The target is a HEPN domain-containing protein from Eubacteriales.

Target sequence: MKDDKLTGDYRVCVNEADAFLSVAKYCVRSIEDFLGGKMYPFAVNISFACELYLKAVMIRRSTGSEYVRGHDLKQLFESLEAGDRDEIRQMYEKKCPVPLEQLLEESGKAFEEWRYALEKAASINVTGILAFAEVLQSFVKKYSENS

Starting minibinder sequence: RKLRRRTFEVTAAEVRALSEGLPFFDAVRESALERVRDGSSVPVDPDDFELVSVTVRLLPPDDDDDPDDPRGRRAIITVLYYVPADVDA

A model of the two together, with the target as the first chain:
Amino acid sequence: MKDDKLTGDYRVCVNEADAFLSVAKYCVRSIEDFLGGKMYPFAVNISFACELYLKAVMIRRSTGSEYVRGHDLKQLFESLEAGDRDEIRQMYEKKCPVPLEQLLEESGKAFEEWRYALEKAASINVTGILAFAEVLQSFVKKYSENS
Amino acid sequence: RKLRRRTFEVTAAEVRALSEGLPFFDAVRESALERVRDGSSVPVDPDDFELVSVTVRLLPPDDDDDPDDPRGRRAIITVLYYVPADVDA
């Protein structure tokens, strides 16, 4: 359906993703800051960074610079071409003993869950989502170096 | 070696002791290792303890929550880690 696809600029998307990743890393620098409240912006910013990197991959692959709407990292990852999914999975699983699909199932909805977690439980795999973001960043950098 | 799982809340004392800017993952590793050592009937060499996953679960608000608690809402940490197979914690 046409309304499910948007267009974007690859370099803008990657630059914004880098900015949100940087903010997320700041939020997780110390346990005092994290448990004192920075876990909320950490979860939101790291999820959005991953989302933007995934959308950058879609934009680069599309002749019309198109990407899929949404915040669910599992659904966004599953929208990638099979070759890209396989390479990203391999890169992730070199860093983490837990399968990527388990990370996406458990933490892929963090953007929605943590923005308004005032009255609900929320969970995030800090190690796994940081590793995923860094893998995605490395993956998109290959396009810049090869272009 | 064996992959283990442990779930705990980081105490106010631990937060205060770590408030001098200890990196997040180092602080979690130290807290997890202390708990494993306390529960183990054999010595655990710090070099044989490998932290591989950290998940933070934010619990729903409790009506009895102390508004003056510097940590705010309760948060539970789950770690995955490797230890030698003879460790029982």
């Amino acid at each position: 359906m046409k309304d499910d696809k948007l267009t974007g600029d690859y370099r803008v998307c990657v630059n914004e993703a880098d900015a949100f990743l940087s903010v997320a890393k700041y939020c997780v620098r110390s346990i005092e800051d994290f448990l004192g409240g920075k876990m909320y912006p950490f979860a939101v910013n790291i999820s959005f960074a991953c989302e933007l990197y995934l959308k950058a991959v879609m934009i680069r692959r599309s002749t019309g610079s198109e990407y899929v709407r949404g915040h669910d990292l599992k659904q966004l990852f599953e929208s990638l071409e099979a070759g890209d999914r396989d390479e990203i999975r391999q890169m992730y699983e070199k860093k983490c003993p837990v399968p990527l699909e388990q990370l996406l199932e458990e933490s892929g909805k963090a953007f929605e869950e943590w923005r308004y977690a005032l009255e609900k439980a929320a969970s995030i795999n800090v190690t796994g989502i940081l590793a995923f973001a860094e893998v995605l960043q490395s993956f998109v950098k290959k396009y810049s170096e090869n272009s | 070696r064996k992959l283990r799982r442990r779930t705990f809340e980081v105490t106010a004392a631990e937060v205060r002791a770590l408030s001098e800017g200890l990196p997040f993952f180092d602080a979690v590793r130290e807290s997890a290792l202390e708990r494993v050592r306390d529960g183990s009937s054999v010595p655990v060499d710090p070099d044989d303890f490998e932290l591989v996953s950290v998940t933070v679960r934010l619990l729903p608000p409790d009506d009895d929550d102390d508004p003056d608690d510097p940590r705010g809402r309760r948060a539970i940490i789950t770690v995955l880690y490797y230890v030698p197979a003879d460790v029982d914690a």

All structures and binding effects described here are predicted by computation, not measured in the laboratory.

## Step 1: Leu58Met + Leu59Ser

Binder Leu58, in strand 2, rests against target Met39, Tyr40 and Trp114 and shares a backbone hydrogen bond with Ala122. Its loop neighbor Leu59 has no consistent contact. Leu58Met + Leu59Ser is predicted to be neutral, so the starting design remains the current lead. Methionine keeps target Met39 and Trp114 but gives up Tyr40 and the backbone bond, suggesting some tolerance for a flexible hydrophobic replacement.

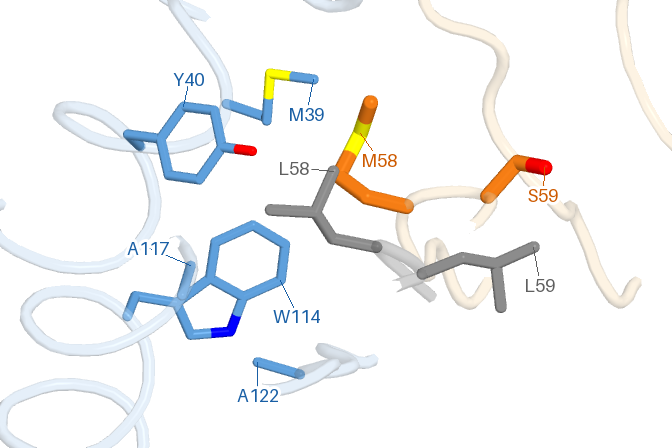
Leu58Met + Leu59Ser near target Met39, Tyr40 and Trp114, with old side chains gray, new ones orange and target residues blue. Dashes in these pictures mark polar contacts in a single prediction; the description keeps to bonds found in a majority of the models.

## Step 2: Phe25Ile + Arg73Lys

In binder helix 2, Phe25 covers target Val126, Thr127 and Leu130, while binder loop residue Arg73 hydrogen-bonds to the target backbone at Ala117, Leu118 and Lys120. With Phe25Ile + Arg73Lys, computed binding holds about level, and the edits are not kept. Isoleucine only grazes target Thr127, and lysine lies against Leu35 instead. Neither original set of contacts appears essential.

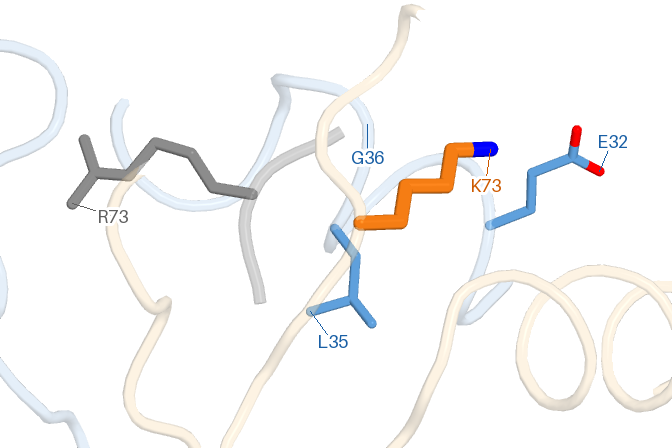
Arg73Lys near target Glu32, Leu35 and Gly36, with the old binder superimposed on the new pose.

## Step 3: Val28Ala + Leu58His + Arg73Ala

This step shortens binder Val28, which skims target Ile31, and Arg73, which bonds to the target backbone. It also replaces Leu58, beside target Met39, Tyr40 and Trp114, with histidine. The result is a predicted loss. Histidine hydrogen-bonds to target Tyr40 but leaves Trp114. Binder Ala73 has no lasting contact, and Ala28 stays marginal. Polarity in a hydrophobic patch may be costly, though the edits are not separated.

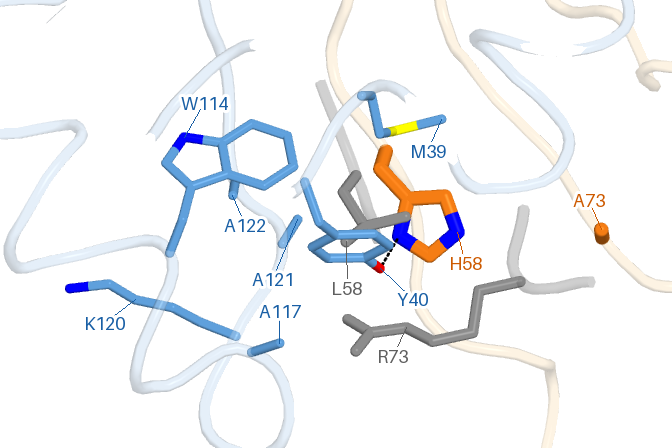
Leu58His + Arg73Ala among target Met39, Tyr40, Trp114 and Lys120.

## Step 4: Leu22Glu + Ser53Tyr

Binder loop residue Leu22 brushes target Arg29, and Ser53 in strand 2 lightly touches target Asn125 and Thr127. Leu22Glu + Ser53Tyr is predicted to diminish binding sharply. Glutamate forms a backbone hydrogen bond with target Ile31, while tyrosine leans on Asn125 and bonds to Glu106. Binder Arg73 loses bonds, but that was tolerated in step 2, so the contacts do not explain the drop.

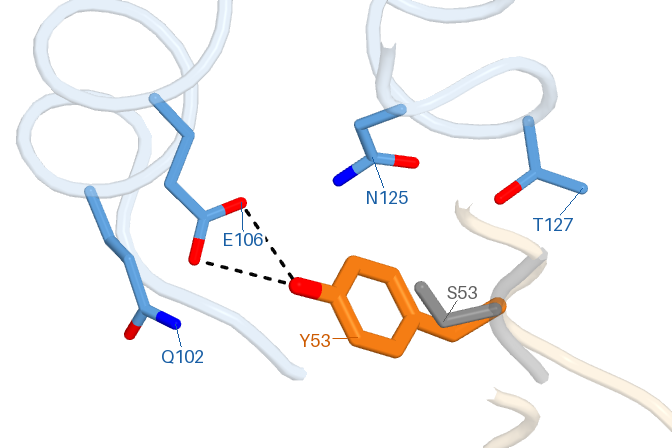
Ser53Tyr with target Gln102, Glu106, Asn125 and Thr127.

## Step 5: Val54Pro + Arg73Lys

The backbone of binder Val54, in strand 2, hydrogen-bonds to target Val126 and Thr127. Val54Pro comes with Arg73Lys, which again replaces the arginine bonded to target Ala117, Leu118 and Lys120. Computed binding goes down steeply. Proline touches target Thr127 but no longer bonds to it, and lysine scarcely reaches Leu35. Because Arg73Lys appeared in a neutral pair, the likelier cause is proline, which lacks the amide hydrogen used in strand pairing.

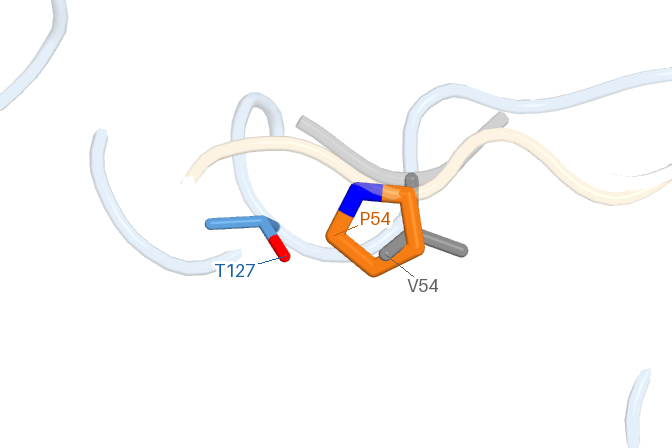
Val54Pro beside target Thr127.

## Step 6: Phe24Met + Val52Leu

Binder Phe24, in helix 2, sits among target Val28, Ser30, Ile31, Phe34 and Val126, with a backbone bond to Arg29. Binder Val52, in strand 2, meets target Pro97. Phe24Met + Val52Leu brings a predicted gain and becomes the current lead.

Methionine retains the ring's partners except target Val126, and leucine stays on Pro97. Binder Val54 also settles against target Thr127. The longer leucine may fit the nonpolar proline ring better, but neither edit is tested alone.

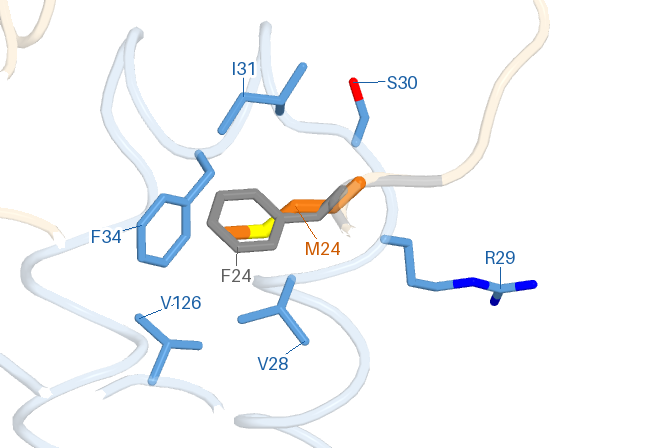
Phe24Met among target Val28, Arg29, Ser30, Ile31, Phe34 and Val126.

## Step 7: Val15Arg + Pro23Lys

In the current lead, Val15 of helix 1 contacts target Ile31, and binder loop residue Pro23 just reaches target Arg29. Val15Arg + Pro23Lys is predicted to be strongly deleterious. The variant cannot be placed reliably on the target, so its contacts are unknown. A charge against hydrophobic Ile31, repulsion from Arg29 or a looser binder loop could each contribute.

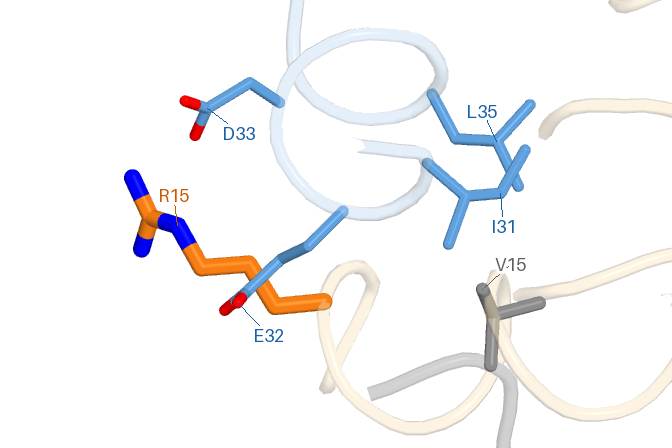
Val15Arg near target Ile31, Glu32, Asp33 and Leu35, with the variant superimposed on the earlier design's pose.

## Step 8: Arg16Lys + Phe25Val + Val54Met

Binder Arg16, in helix 1, forms a salt bridge with target Glu32, while binder Phe25 and Val54 both engage target Val126 and Thr127. Changing them to lysine, valine and methionine, respectively, gives a large predicted loss. Lys16 and Val25 disengage, whereas Met54 maintains strand pairing and lies against both target residues. The missing salt bridge or extra bulk at position 54 may matter, since step 2 tolerated reduced contact at position 25.

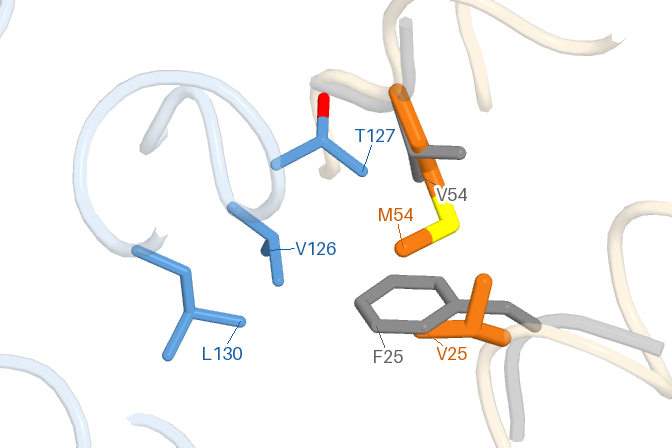
Phe25Val + Val54Met with target Val126, Thr127 and Leu130.

## Step 9: Phe25Pro + Leu58Ser

Binder Phe25 spans target Val126, Thr127 and Leu130, and Leu58 in the current lead touches target Leu35 and Tyr40. Computed binding goes down with Phe25Pro + Leu58Ser. Proline keeps only target Thr127, while serine contacts Trp114 and hydrogen-bonds to the Ala122 backbone. Those bonds may not repay the lost hydrophobic cover, and proline may also disturb helix 2.

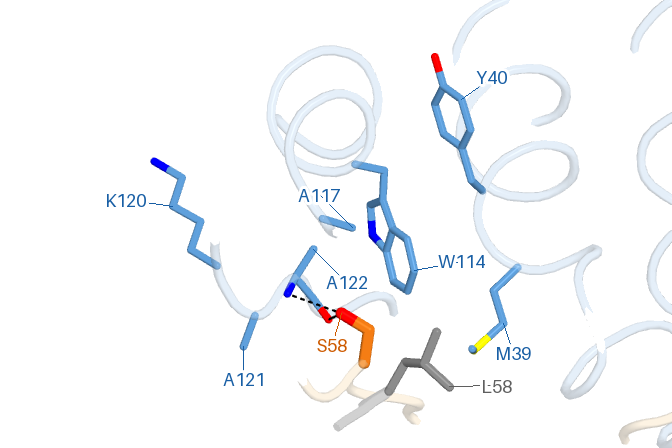
Leu58Ser with target Met39, Tyr40, Trp114 and Ala122.

## Step 10: Pro23Phe + Val54Ala + Pro60Trp

Aromatic residues replace binder loop prolines 23, which grazes target Arg29, and 60, which has no stable partner in the current lead. Alanine replaces Val54, which lies against target Thr127. Together they are predicted to diminish binding greatly. No dependable pose emerges, leaving no contacts to interpret. The prolines may help hold their loops in shape, but their effect cannot be separated from that of Val54Ala.

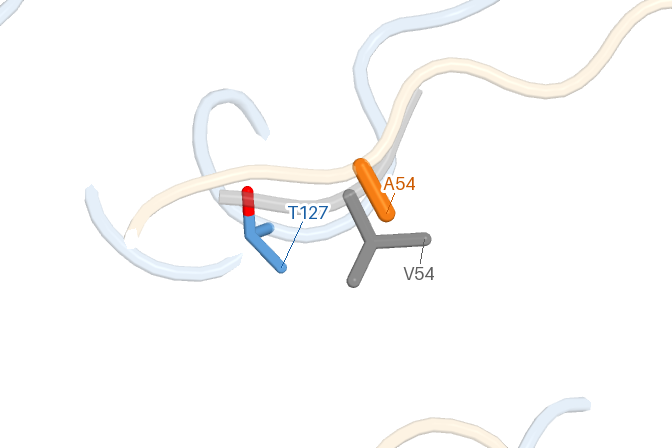
Val54Ala next to target Thr127.

## Step 11: Val54Ala + Ala75Trp

Val54Ala again trims the binder side chain beside target Thr127, while Ala75Trp enlarges a strand 3 residue touching target Leu35. A large predicted loss follows. Ala54 preserves the backbone hydrogen bonds but loses the packing against Thr127, and tryptophan remains on Leu35. Valine's branched shape favors strands, so alanine may support the pairing less well, although the bulky tryptophan could also contribute.

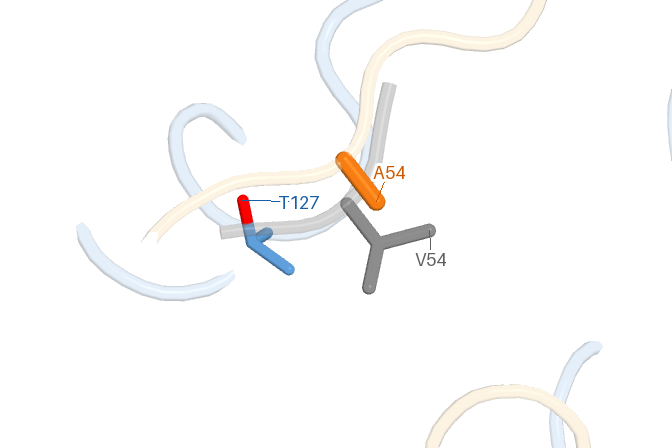
Val54Ala and target Thr127.

## Step 12: Val54Ala + Gly72Met + Leu80Tyr

The same trimming beside target Thr127 now accompanies edits to binder Gly72, a loop residue without steady contact, and Leu80, a strand 3 residue on target Pro97. Computed binding goes far down. Tyrosine reaches target Val98 as well as Pro97, methionine finds no partner, and alanine still pairs through its backbone. Val54Ala is common to steps 10 through 12, which casts suspicion on it without isolating it.

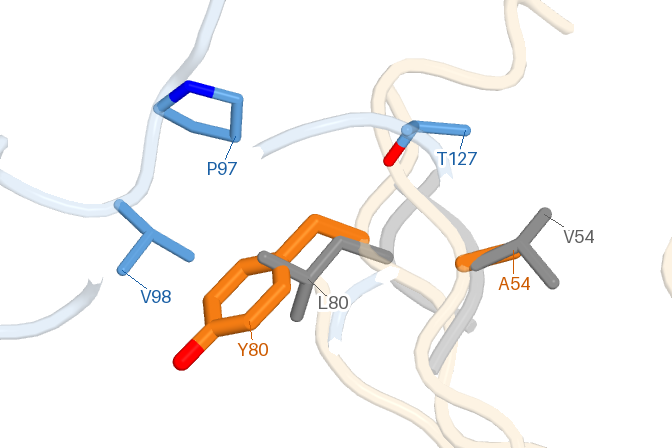
Val54Ala + Leu80Tyr with target Pro97, Val98 and Thr127.

## Step 13: Arg16Glu + Ser19Lys

Both edits fall in binder helix 1, where Arg16 makes its salt bridge to target Glu32 and Ser19 skims target Ile31. The pair is predicted to be deleterious. Neither new side chain holds a contact. Reversing the charge at position 16 plausibly turns attraction to Glu32 into repulsion, and the nearby lysine does not take over the bridge.

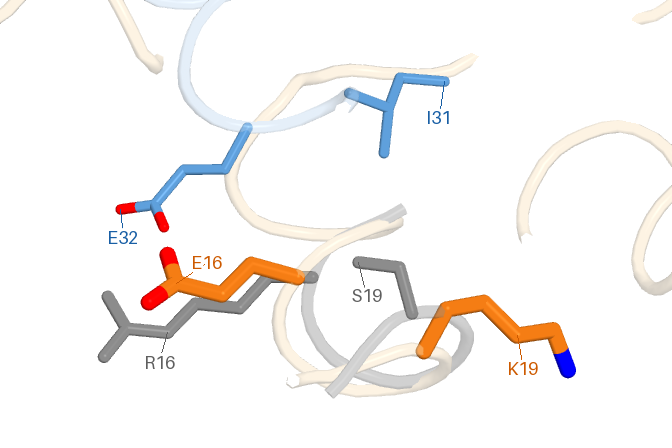
Arg16Glu + Ser19Lys with target Ile31 and Glu32.

## Step 14: Arg57His + Asp69Glu + Ala75Gly

Binder Arg57, in strand 2, lies along target Ala122 and Ser123. Binder Ala75 touches target Leu35, and loop residue Asp69 has no regular partner. Editing all three produces a large predicted loss. Histidine keeps only Ser123, glycine loses Leu35, and glutamate stays unengaged. Reduced packing is a possible cause, and glycine may also make strand 3 too flexible.

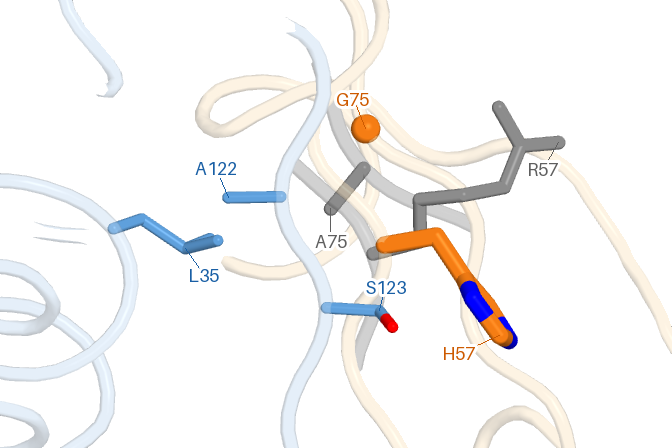
Arg57His + Ala75Gly with target Leu35, Ala122 and Ser123.

## Step 15: Ser19Tyr + Leu52Asn

Binder Ser19 makes only glancing contact with target Ile31, while Leu52 rests on target Pro97. Ser19Tyr + Leu52Asn is predicted to be highly deleterious. Tyrosine finds no lasting contact, and asparagine still touches Pro97. A polar amide probably suits that ring less well than valine or leucine does, though the tyrosine may share responsibility.

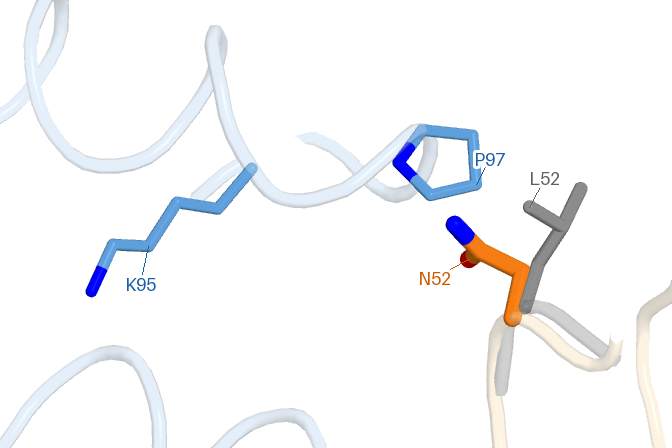
Leu52Asn near target Lys95 and Pro97.

## Step 16: Leu58Phe + Ala75Trp

Binder Leu58 and Ala75 both meet target Leu35, and Leu58 also touches target Tyr40. When both become aromatic, computed binding goes down. Phenylalanine shifts to target Trp114 and Ala117, with a backbone bond to Ala122, and tryptophan spans Leu35 and Met39. Binder Val56 loses its contact with target Met39, suggesting that the larger rings disrupt existing packing.

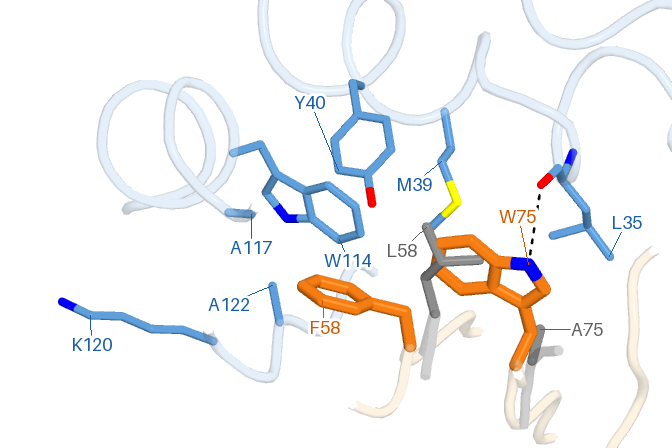
Leu58Phe + Ala75Trp among target Leu35, Met39, Tyr40, Trp114 and Ala117.

## Step 17: Met24Phe + Ser53Asn + Leu80Ile

Binder Met24 sits among target Val28, Ser30, Ile31 and Phe34. Binder Ser53 only brushes target Pro97, Val98, Asn125 and Thr127, and binder Leu80 contacts Pro97. Met24Phe + Ser53Asn + Leu80Ile is predicted to boost binding and becomes the current lead.

The restored phenylalanine regains target Val126. Asparagine fits against Pro97 and Thr127 and hydrogen-bonds to Asn125, while isoleucine keeps Pro97. Binder Ser19 also gains a hydrogen bond to target Glu32, although binder Val54 loses its packing against Thr127. A compact amide may suit this partly polar site better than serine or tyrosine, but credit belongs to the combination.

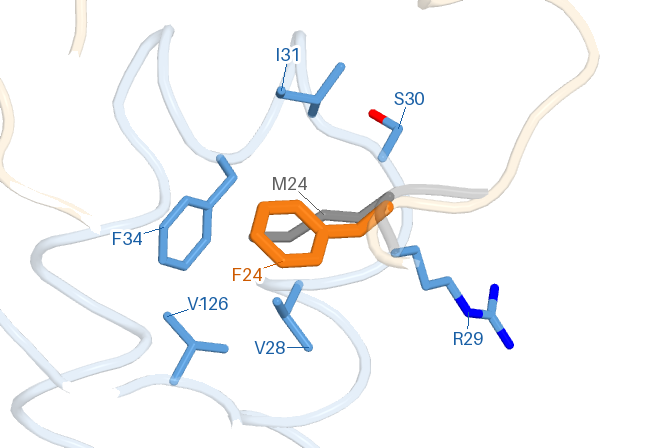
Met24Phe among target Val28, Arg29, Ser30, Ile31, Phe34 and Val126.

## What the predictions favor

The best design comes from step 17 and shows a large predicted gain over the start. It carries Val52Leu + Ser53Asn + Leu80Ile, with position 24 back to phenylalanine, and its interface is modelled with confidence.

Final sequence: RKLRRRTFEVTAAEVRALSEGLPFFDAVRESALERVRDGSSVPVDPDDFELLNVTVRLLPPDDDDDPDDPRGRRAIITVIYYVPADVDA

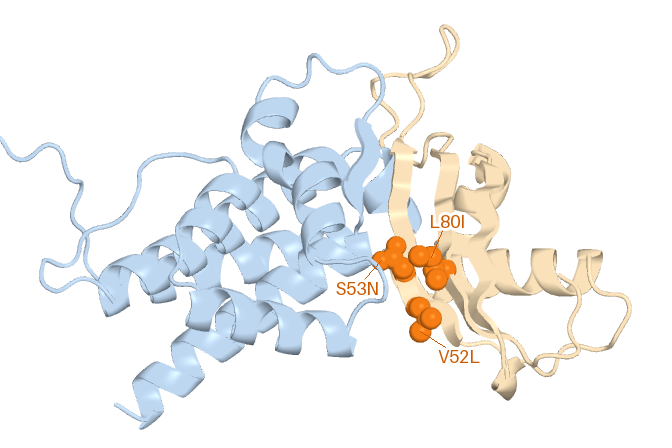
The whole final complex, with the target pale blue, the binder pale orange and side chains that differ from the start as orange spheres.

The predictions favor a binder strand that pairs through the backbones of positions 54, 56 and 58 with the target stretch from Ala122 to Thr127. Valine is the safest choice at 54, since every combination replacing it gives a large predicted loss, even when the hydrogen bonds survive.

Around that strand, they favor hydrophobic side chains of fitting size. Binder position 24 takes phenylalanine or methionine against target Val28, Ile31 and Phe34. Binder Val56, never edited, meets target Phe34 and Met39. Leucine at 58, with methionine apparently tolerated, and alanine at 75 cover the patch around target Leu35, Met39 and Tyr40. Binder Leu52 and Ile80 meet target Pro97, and binder Phe25 reaches target Leu130, though its ring appears replaceable by isoleucine.

The favored polar contacts are binder Asn53 with target Asn125, and a helix 1 partner, Arg16 or Ser19, for target Glu32. The predictions disfavor proline in the pairing strand, polar residues at 52 or 58, glycine or tryptophan at 75, an acid at 16, and positive charges at 15 and 23. Each caution rests on combined edits, so the effect of any single substitution remains an inference.